# Nanobody design against phosphopantetheine adenylyltransferase

Target, phosphopantetheine adenylyltransferase from Symbiobacterium thermophilum: MIKAVCPGSFDPVTLGHLDIIERAARTFDEVVVAVLTNPRKEPLFTVEERLEMLREATKHIPNVSVAAADGLLVDFARQQGCRVIVKGLRPIQDFEYEWQMGAVNRQLDGNIETCFLMSRIEYAHLSSSIVRELAYFGRPTEGLVPPFTARRLREKFAKTQP

Starting nanobody: QVQLQESGGGLVQAGGSLRLSCAASGTLFGIDSTGWYRQAPGKERELVASIYSFGLTLYADSVKGRFTISRDNAKNTVYLQMNSLKPEDTAVYYCAVRKMVDLFFDDDYDYWGQGTQVTVSS

Here is the predicted structure of the unmutated complex.
């Protein structure tokens, strides 16, 4: 039995994230989707809002669970019984940064490996940052995020528009 | 590390035009977008226009139709062409790049220029 954690801020979850989560669920016996906070940024959605959107997006995948984590990713992974951290890799990502983060995590807990799944080409430029920016400017996000998430984005910015 | 050099600001009469330039140097791999922001005295900094690595452009409603963002990849320079300028466009204009390094953690870094003053007289 191999249990994996799929970590991220998911602010919000995108179809690129969901693709990786689904493929991880087909590859590993169990997958925990872990919501972490980026300390360098103010999130658009609260942790609870992000958990709701993730649960809705993954409700059709029986071996996926969703949880919030704080502190070090490797400590959360150990607590969950995960031996693998799964992330997506895009062509434009700074691979050196991802290698360094994987090396640090392994130094902190040598029993945890980082695995990358190659992102589909159609999601190569899709990120939560782009989605948030498009939504802020009133652009549709359908086709970029799950339908429930698109509705939440419209609601979030409808309250802040003048 | 990314260094940004802005130029092209100045004083112009209402109805006039200016072209701002933002030249980027350093480690440029992984830049997701380049944006122009502005901050008038006593106001918050606001996004004016963005251009993404894949070519999509966005504009604030207040400048749509008057401003055009464009990119010269050979020079690593992003331009903001500002036409039909109004006194309300008076602000310090900042160039910023966003460098995305982690898709799942949404880990990006913003690099900012020092700003260039644009003053539109009535």
């Amino acid at each position: 039995m191999i249990k994996a954690v799929c970590p991220g801020s998911f602010d919000p979850v995108t179809l690129g994230h969901l693709d990786i989560i689904e493929r991880a669920a087909r590859t590993f016996d169990e997958v925990v989707v872990a919501v972490l906070t980026n300390p360098r940024k103010e999130p658009l959605f609260t942790v609870e809002e992000r958990l709701e959107m993730l649960r809705e997006a993954t409700k059709h995948i029986p071996n996926v669970s969703v949880a919030a984590a704080d502190g070090l990713l490797v400590d959360f992974a150990r607590q969950q019984g995960c031996r693998v951290i799964v992330k997506g890799l895009r062509p434009i990502q700074d691979f050196e940064y991802e290698w360094q983060m994987g090396a640090v995590n392994r130094q902190l807990d040598g029993n945890i490996e980082t695995c990358f799944l190659m992102s589909r080409i159609e999601y190569a430029h899709l990120s939560s940052s782009i989605v948030r920016e498009l939504a802020y400017f009133g652009r549709p996000t359908e086709g970029l995020v799950p339908p429930f998430t698109a509705r939440r984005l419209r609601e979030k910015f409808a309250k802040t528009q003048p | 590390q990314v260094q940004l050099q802005e130029s092209g600001g100045g004083l112009v009469q209402a109805g006039g035009s200016l072209r701002l330039s933002c030249a980027a140097s350093g480690t440029l791999f992984g830049i997701d977008s380049t944006g122009w922001y502005r901050q008038a005295p006593g106001k918050e900094r606001e996004l004016v226009a963005s251009i993404y690595s894949f070519g999509l452009t966005l504009y604030a409603d207040s400048v749509k139709g008057r401003f055009t963002i464009s990119r010269d990849n050979a020079k690593n320079t992003v331009y903001l062409q500002m036409n039909s300028l109004k006194p309300e466009d008076t602000a310090v204009y900042y160039c910023a790049v966003r460098k995305m390094v982690d898709l799942f953690f949404d880990d990006d870094y913003d690099y900012w220029g020092q700003g260039t003053q644009v003053t539109v007289s009535s």

Residues are numbered sequentially along each chain, without an antibody numbering scheme. The structures below, and every gain, loss or lack of change, are estimated by computation and have not been measured.

The site has two parts. The nanobody's CDR3 reaches into a pocket lined by target Cys6 to Phe10, His17, Ile20 and Gly88, with Arg40, Lys41, Lys87 and Arg90 nearby. CDR2 and some framework lie against a largely helical surface bearing target Ile130, Glu133, Leu134 and Phe137. Each design is compared with the parent sequence, meaning the best one so far.

## Design 1: Asp32→Thr and Tyr52→Asp

With Asp32→Thr in CDR1 and Tyr52→Asp in CDR2, the nanobody is predicted to bind far more weakly. In the parent, both residues rest on target Ile130, and Tyr52 hydrogen-bonds to target Glu133. The variant cannot be placed reliably, so its contacts are unknown, and this design alone cannot apportion the blame. Both swaps are dropped.

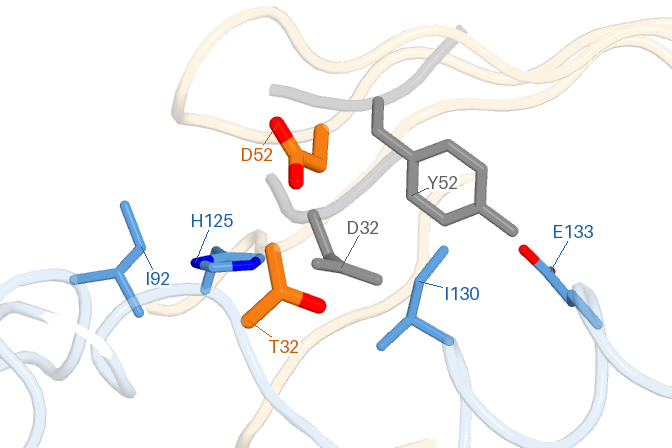
Asp32→Thr and Tyr52→Asp near target Ile130 and Glu133, with old side chains gray, new ones orange and target residues blue. Throughout, dashed lines are the polar contacts of just the one model drawn; the text follows the consensus of the predictions, so the two can differ.

## Design 2: Leu103→Met

Leu103→Met in CDR3 is predicted to be neutral. Leucine lies against target Arg90 and Ser127, with a backbone hydrogen bond to His17. Methionine keeps that bond and Arg90, trading Ser127 for target Gly16, Ile20, Gly88 and Ser119. Either flexible, nonpolar side chain seems to fit, and leucine stays.

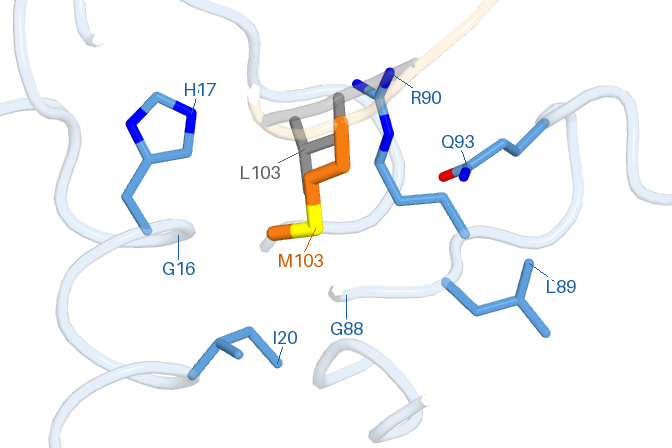
Leu103→Met among target Gly16, His17, Ile20, Gly88 and Arg90.

## Design 3: Met100→Ile

The modelled interaction gets stronger with Met100→Ile in CDR3. Methionine only leans on target Arg90, whereas isoleucine also reaches target Ser127 and forms a backbone hydrogen bond to Arg90. Branching close to the backbone may steady the loop in a useful shape. This design becomes the parent sequence.

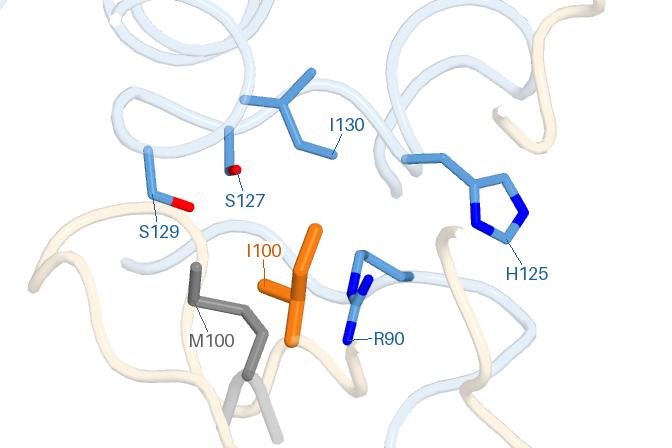
Met100→Ile beside target Arg90 and Ser127.

## Design 4: Phe54→Tyr

Computed binding holds steady after Phe54→Tyr in CDR2. Phenylalanine touches target His125 and Ile130, and tyrosine retains only His125, while neighbouring contacts rearrange. The added hydroxyl brings no evident benefit, so Phe54 remains.

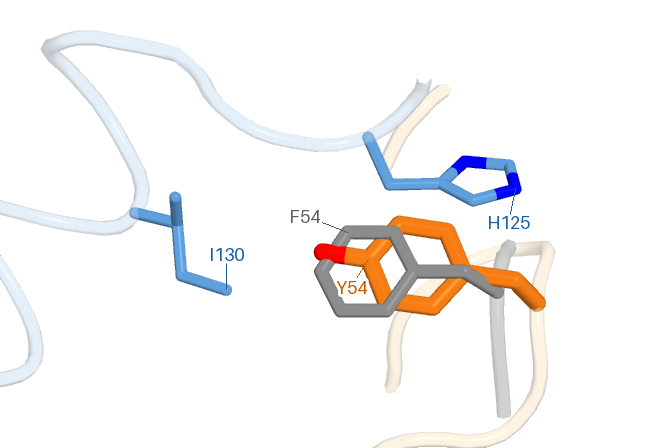
Phe54→Tyr by target His125 and Ile130, with the old binder laid onto the new pose.

## Design 5: Tyr52→Asp

Tyr52→Asp alone is predicted to be severely deleterious. Tyrosine covers target Ile130 and Leu134 and hydrogen-bonds to Glu133, but aspartate merely grazes Ile130. The likely cost is twofold: nonpolar surface is uncovered, and a negative charge arrives near the target's glutamate. This swap could by itself account for the loss in design 1, and it is discarded.

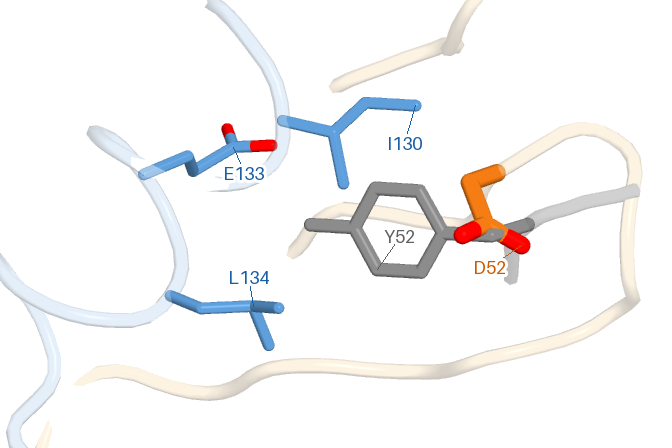
Tyr52→Asp facing target Ile130, Glu133 and Leu134.

## Design 6: Tyr52→Trp

With Tyr52→Trp, computed binding goes up. Tryptophan preserves the Ile130 contact and the hydrogen bond to target Glu133, and trades Leu134 for packing against target Ser129 and Glu133. Binder Ser50 gains a hydrogen bond to Glu133 and binder Leu58 picks up Glu133 and Leu134, although hydrogen bonds to target His125 are lost. A broad ring with a hydrogen-bond donor appears to suit this mix of nonpolar and acidic surface. Trp52 joins Ile100 in the parent sequence.

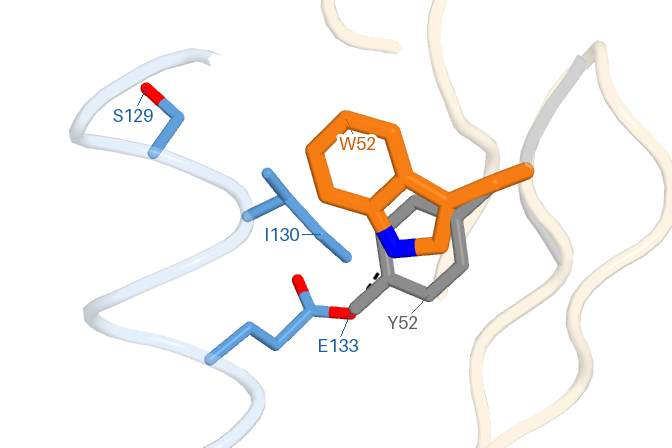
Tyr52→Trp against target Ser129, Ile130 and Glu133, with the old binder laid onto the new pose.

## Design 7: Asp32→Leu

Asp32→Leu is predicted to be harmless, though no improvement. In this parent, Asp32 forms a salt bridge with target Arg90, while leucine only brushes Arg90 and Ser129. The pose shifts and other hydrogen bonds form, which may offset the loss. Asp32 is kept.

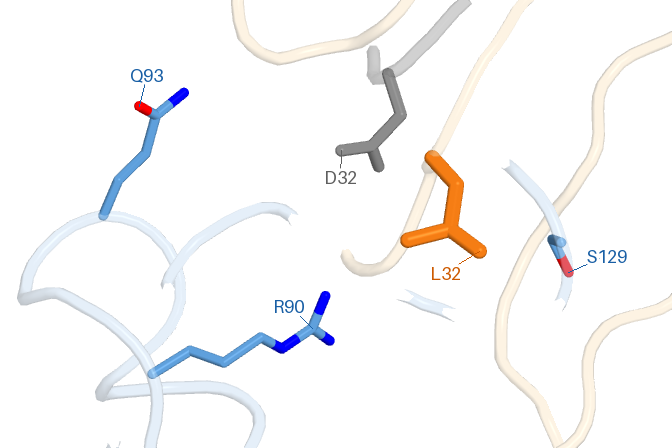
Asp32→Leu near target Arg90 and Ser129.

## Design 8: Phe104→His

Phe104→His in CDR3 leaves the modelled interaction about as strong as before. Phenylalanine fills the pocket of target Cys6, Pro7, Phe10, His17, Ile20 and Gly88. Histidine gives up most of that packing, but touches target Lys87 and Gly88 and hydrogen-bonds to the Gly88 backbone, perhaps in compensation. Both share a backbone-to-backbone hydrogen bond with target Ser9. The parent is unchanged.

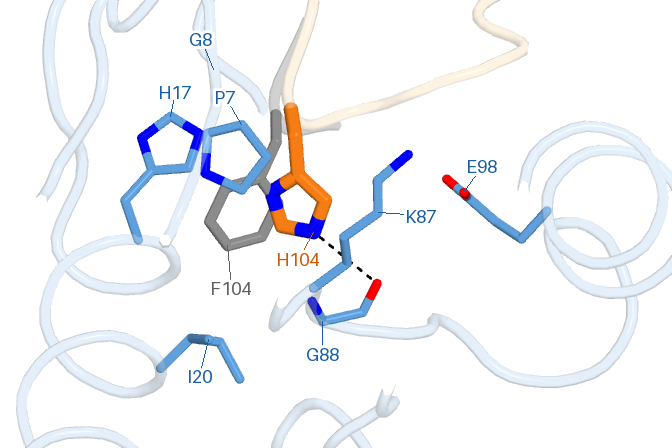
Phe104→His among target Pro7, His17, Ile20, Lys87 and Gly88.

## Design 9: Phe104→Trp

The larger ring of Phe104→Trp is also predicted to be neutral. Tryptophan holds the Ser9 bond and most of the pocket contacts, losing target Cys6 and Pro7 but adding Lys87 and a hydrogen bond to the Gly88 backbone. The pocket seems to accept aromatic rings of several sizes. Phe104 stays.

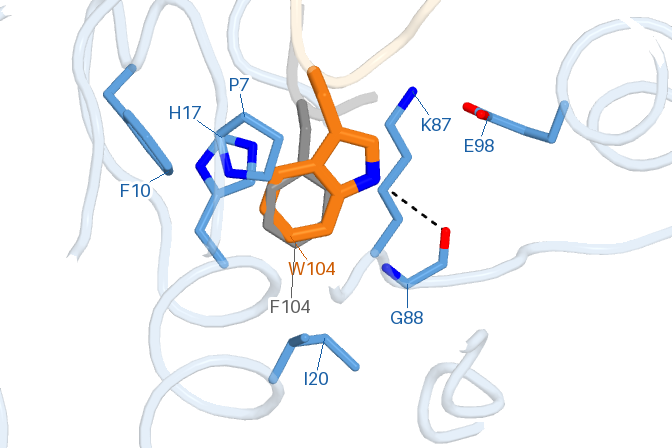
Phe104→Trp among target Phe10, His17, Ile20, Lys87 and Gly88.

## Design 10: Leu56→Tyr and Tyr59→Asp

Computed binding goes down when Leu56→Tyr and Tyr59→Asp are combined in CDR2. Leu56 has only glancing contact with target Ile130 and Leu134, and Tyr56 has no lasting contact. Position 59 skims target Phe137 either way, with aspartate also brushing Arg139. The pose shifts, and binder Trp52 and Phe54 lose some packing. That disturbance may explain the drop, but it cannot be assigned to one swap. Neither is kept.

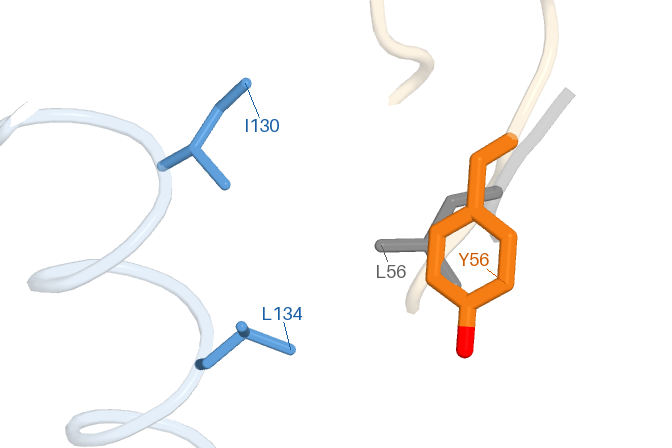
Leu56→Tyr near target Ile130 and Leu134.

## Design 11: Asp102→Asn

Asp102→Asn in CDR3 makes no appreciable difference to predicted binding. Aspartate pairs with target Lys87 and touches Tyr97, but also sits close to the like charge of target Glu98. Asparagine loses the Lys87 and Tyr97 contacts and hydrogen-bonds to Glu98 instead. Lost attraction and relieved repulsion plausibly cancel, and Asp102 remains.

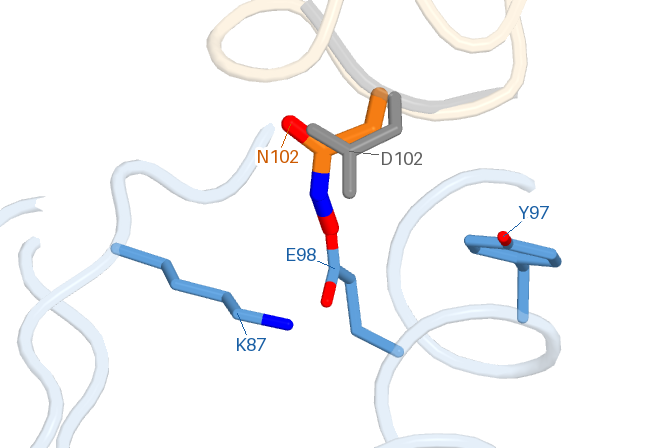
Asp102→Asn beside target Lys87, Tyr97 and Glu98.

## Design 12: Arg98→Lys

The CDR3 swap Arg98→Lys is predicted to be neutral. In this parent the arginine makes only faint contact with target Ser129 and Glu133, so there is probably little to lose. Lysine ends up near the positive target Lys41 with no clear penalty. Arginine is retained.

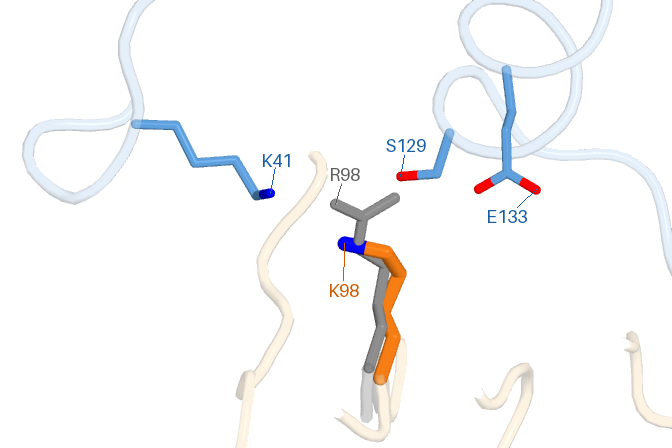
Arg98→Lys near target Lys41, Ser129 and Glu133.

## Design 13: Phe105→His

With Phe105→His in CDR3, computed binding stays level. Phenylalanine sits against target Pro7, Gly8, Leu36 and Lys87, with a backbone hydrogen bond to Ser9. Histidine keeps only Gly8 and Leu36. These may be the contacts that matter, though it is unclear why the others cost so little. The swap is not adopted.

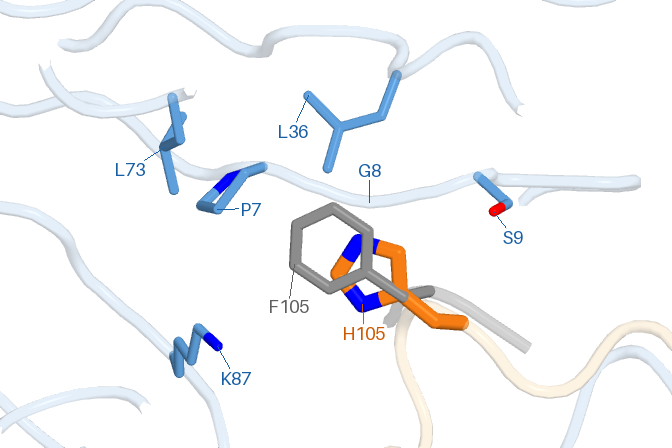
Phe105→His beside target Pro7, Gly8, Leu36 and Lys87.

## Design 14: Val101→Met

Val101→Met in CDR3 is predicted to be neither helpful nor harmful. Both side chains rest on target Tyr97, and the longer one finds no new partner. Val101 stays in the parent.

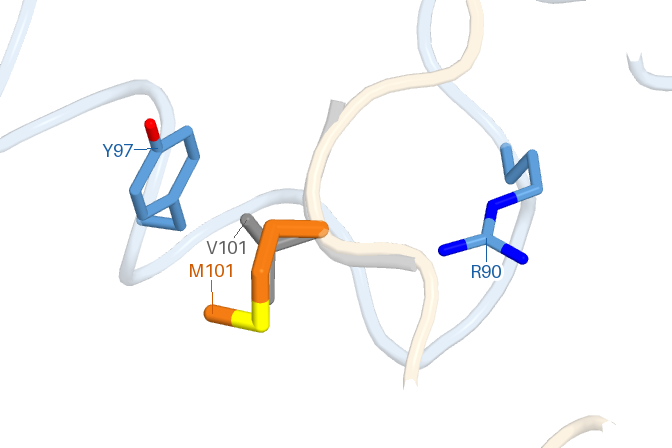
Val101→Met next to target Arg90 and Tyr97.

## Design 15: Val101→Arg and Asp107→Ile

Together, the CDR3 swaps Val101→Arg and Asp107→Ile give a nanobody predicted to bind more tightly. Arginine lies on target Tyr97, as valine does. Asp107 has a salt bridge to target Arg40 and a hydrogen bond to Tyr97, which isoleucine replaces with a backbone hydrogen bond to target Ser129. The acid-rich loop may settle better with less negative charge, but the contacts do not clearly explain the gain, and neither swap is tested alone. Both enter the parent sequence.

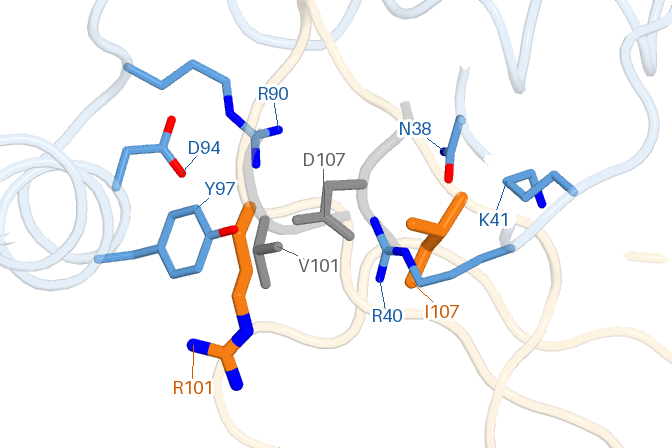
Val101→Arg and Asp107→Ile near target Arg40, Asp94 and Tyr97.

## Design 16: Asp32→Glu

Asp32→Glu is predicted to be harmful. The longer acid hydrogen-bonds to target Ser127 in place of the salt bridge with Arg90, and binder Ile100 loses its backbone bond to Arg90. Leucine gives up the same two interactions in an earlier parent at no predicted cost, so their loss is an incomplete explanation. A misplaced charge may contribute. Asp32 stays.

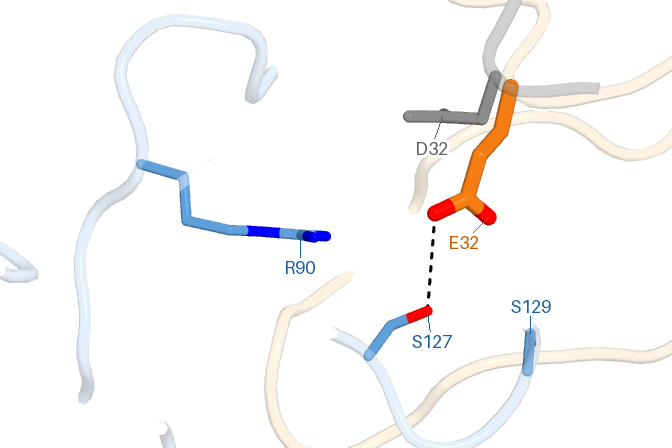
Asp32→Glu between target Arg90, Ser127 and Ser129.

## Design 17: Ser50→Asn

The modelled interaction gets much weaker with Ser50→Asn in CDR2. Serine hydrogen-bonds to target Glu133, whereas asparagine makes no persistent target contact. Binder Trp52 also loses its bond to Glu133, and framework Leu47 no longer touches that residue. The bulkier amide probably disrupts a close-fitting arrangement around the glutamate. Serine is kept.

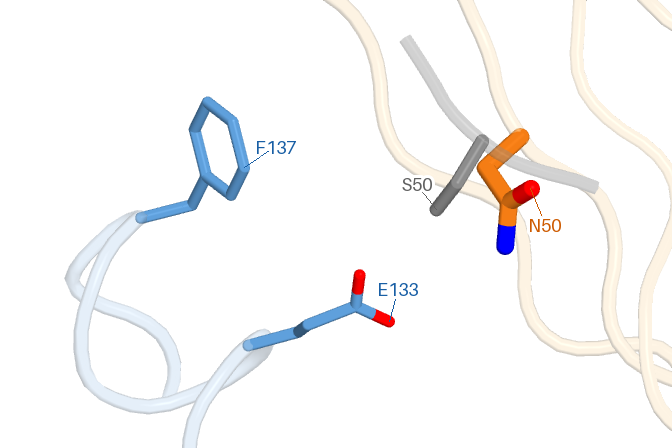
Ser50→Asn near target Glu133 and Phe137.

## Design 18: Phe54→Ser

Phe54→Ser is predicted to be deleterious. The ring lies across target His125 and Ile130, and serine holds on to neither. Since tyrosine is tolerated while touching only His125, the position seems to need a ring's bulk more than phenylalanine specifically. The parent is unchanged.

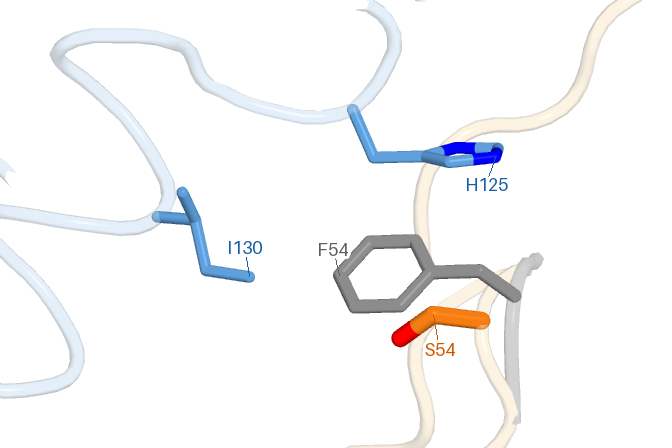
Phe54→Ser by target His125 and Ile130.

## The resulting nanobody

Design 15 is the best overall, carrying Tyr52→Trp, Met100→Ile, Val101→Arg and Asp107→Ile. It is predicted to bind far more tightly than the starting nanobody, and its interface is modelled with confidence.

Final sequence: QVQLQESGGGLVQAGGSLRLSCAASGTLFGIDSTGWYRQAPGKERELVASIWSFGLTLYADSVKGRFTISRDNAKNTVYLQMNSLKPEDTAVYYCAVRKIRDLFFDIDYDYWGQGTQVTVSS

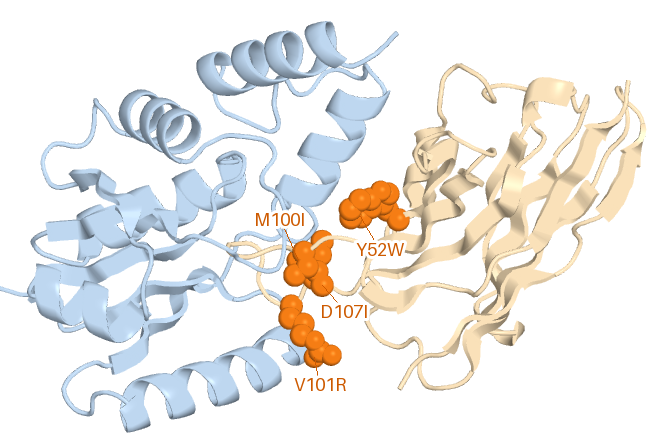
The final complex, with the target pale blue, the binder pale orange and side chains that differ from the start as orange spheres.

## What this target wants from a binder

The predictions favor a close fit around target Ile130 and Glu133. That means a small hydrogen-bond donor, serine, at binder position 50, a large aromatic donor at 52, preferably tryptophan, and an aromatic ring at 54 against target His125. Binder Leu47 and Leu58 extend this surface to target Phe137, though neither is varied here.

In CDR3, the predictions favor isoleucine over methionine at 100, beside target Arg90, and Arg101 with Ile107 as a pair. Binder residues 103 to 105 occupy the pocket, with backbone hydrogen bonds to target His17 and Ser9. Leucine or methionine serves at 103, and every aromatic ring tried at 104 and 105 is tolerated. Binder Asp106, also never varied, pairs with target Arg132. The salt bridges from binder positions 32 and 102 can each be given up without predicted cost, given a suitable replacement.

The predictions argue most strongly against aspartate at 52 and asparagine at 50. They also disfavor serine at 54, glutamate at 32, and Tyr56 combined with Asp59.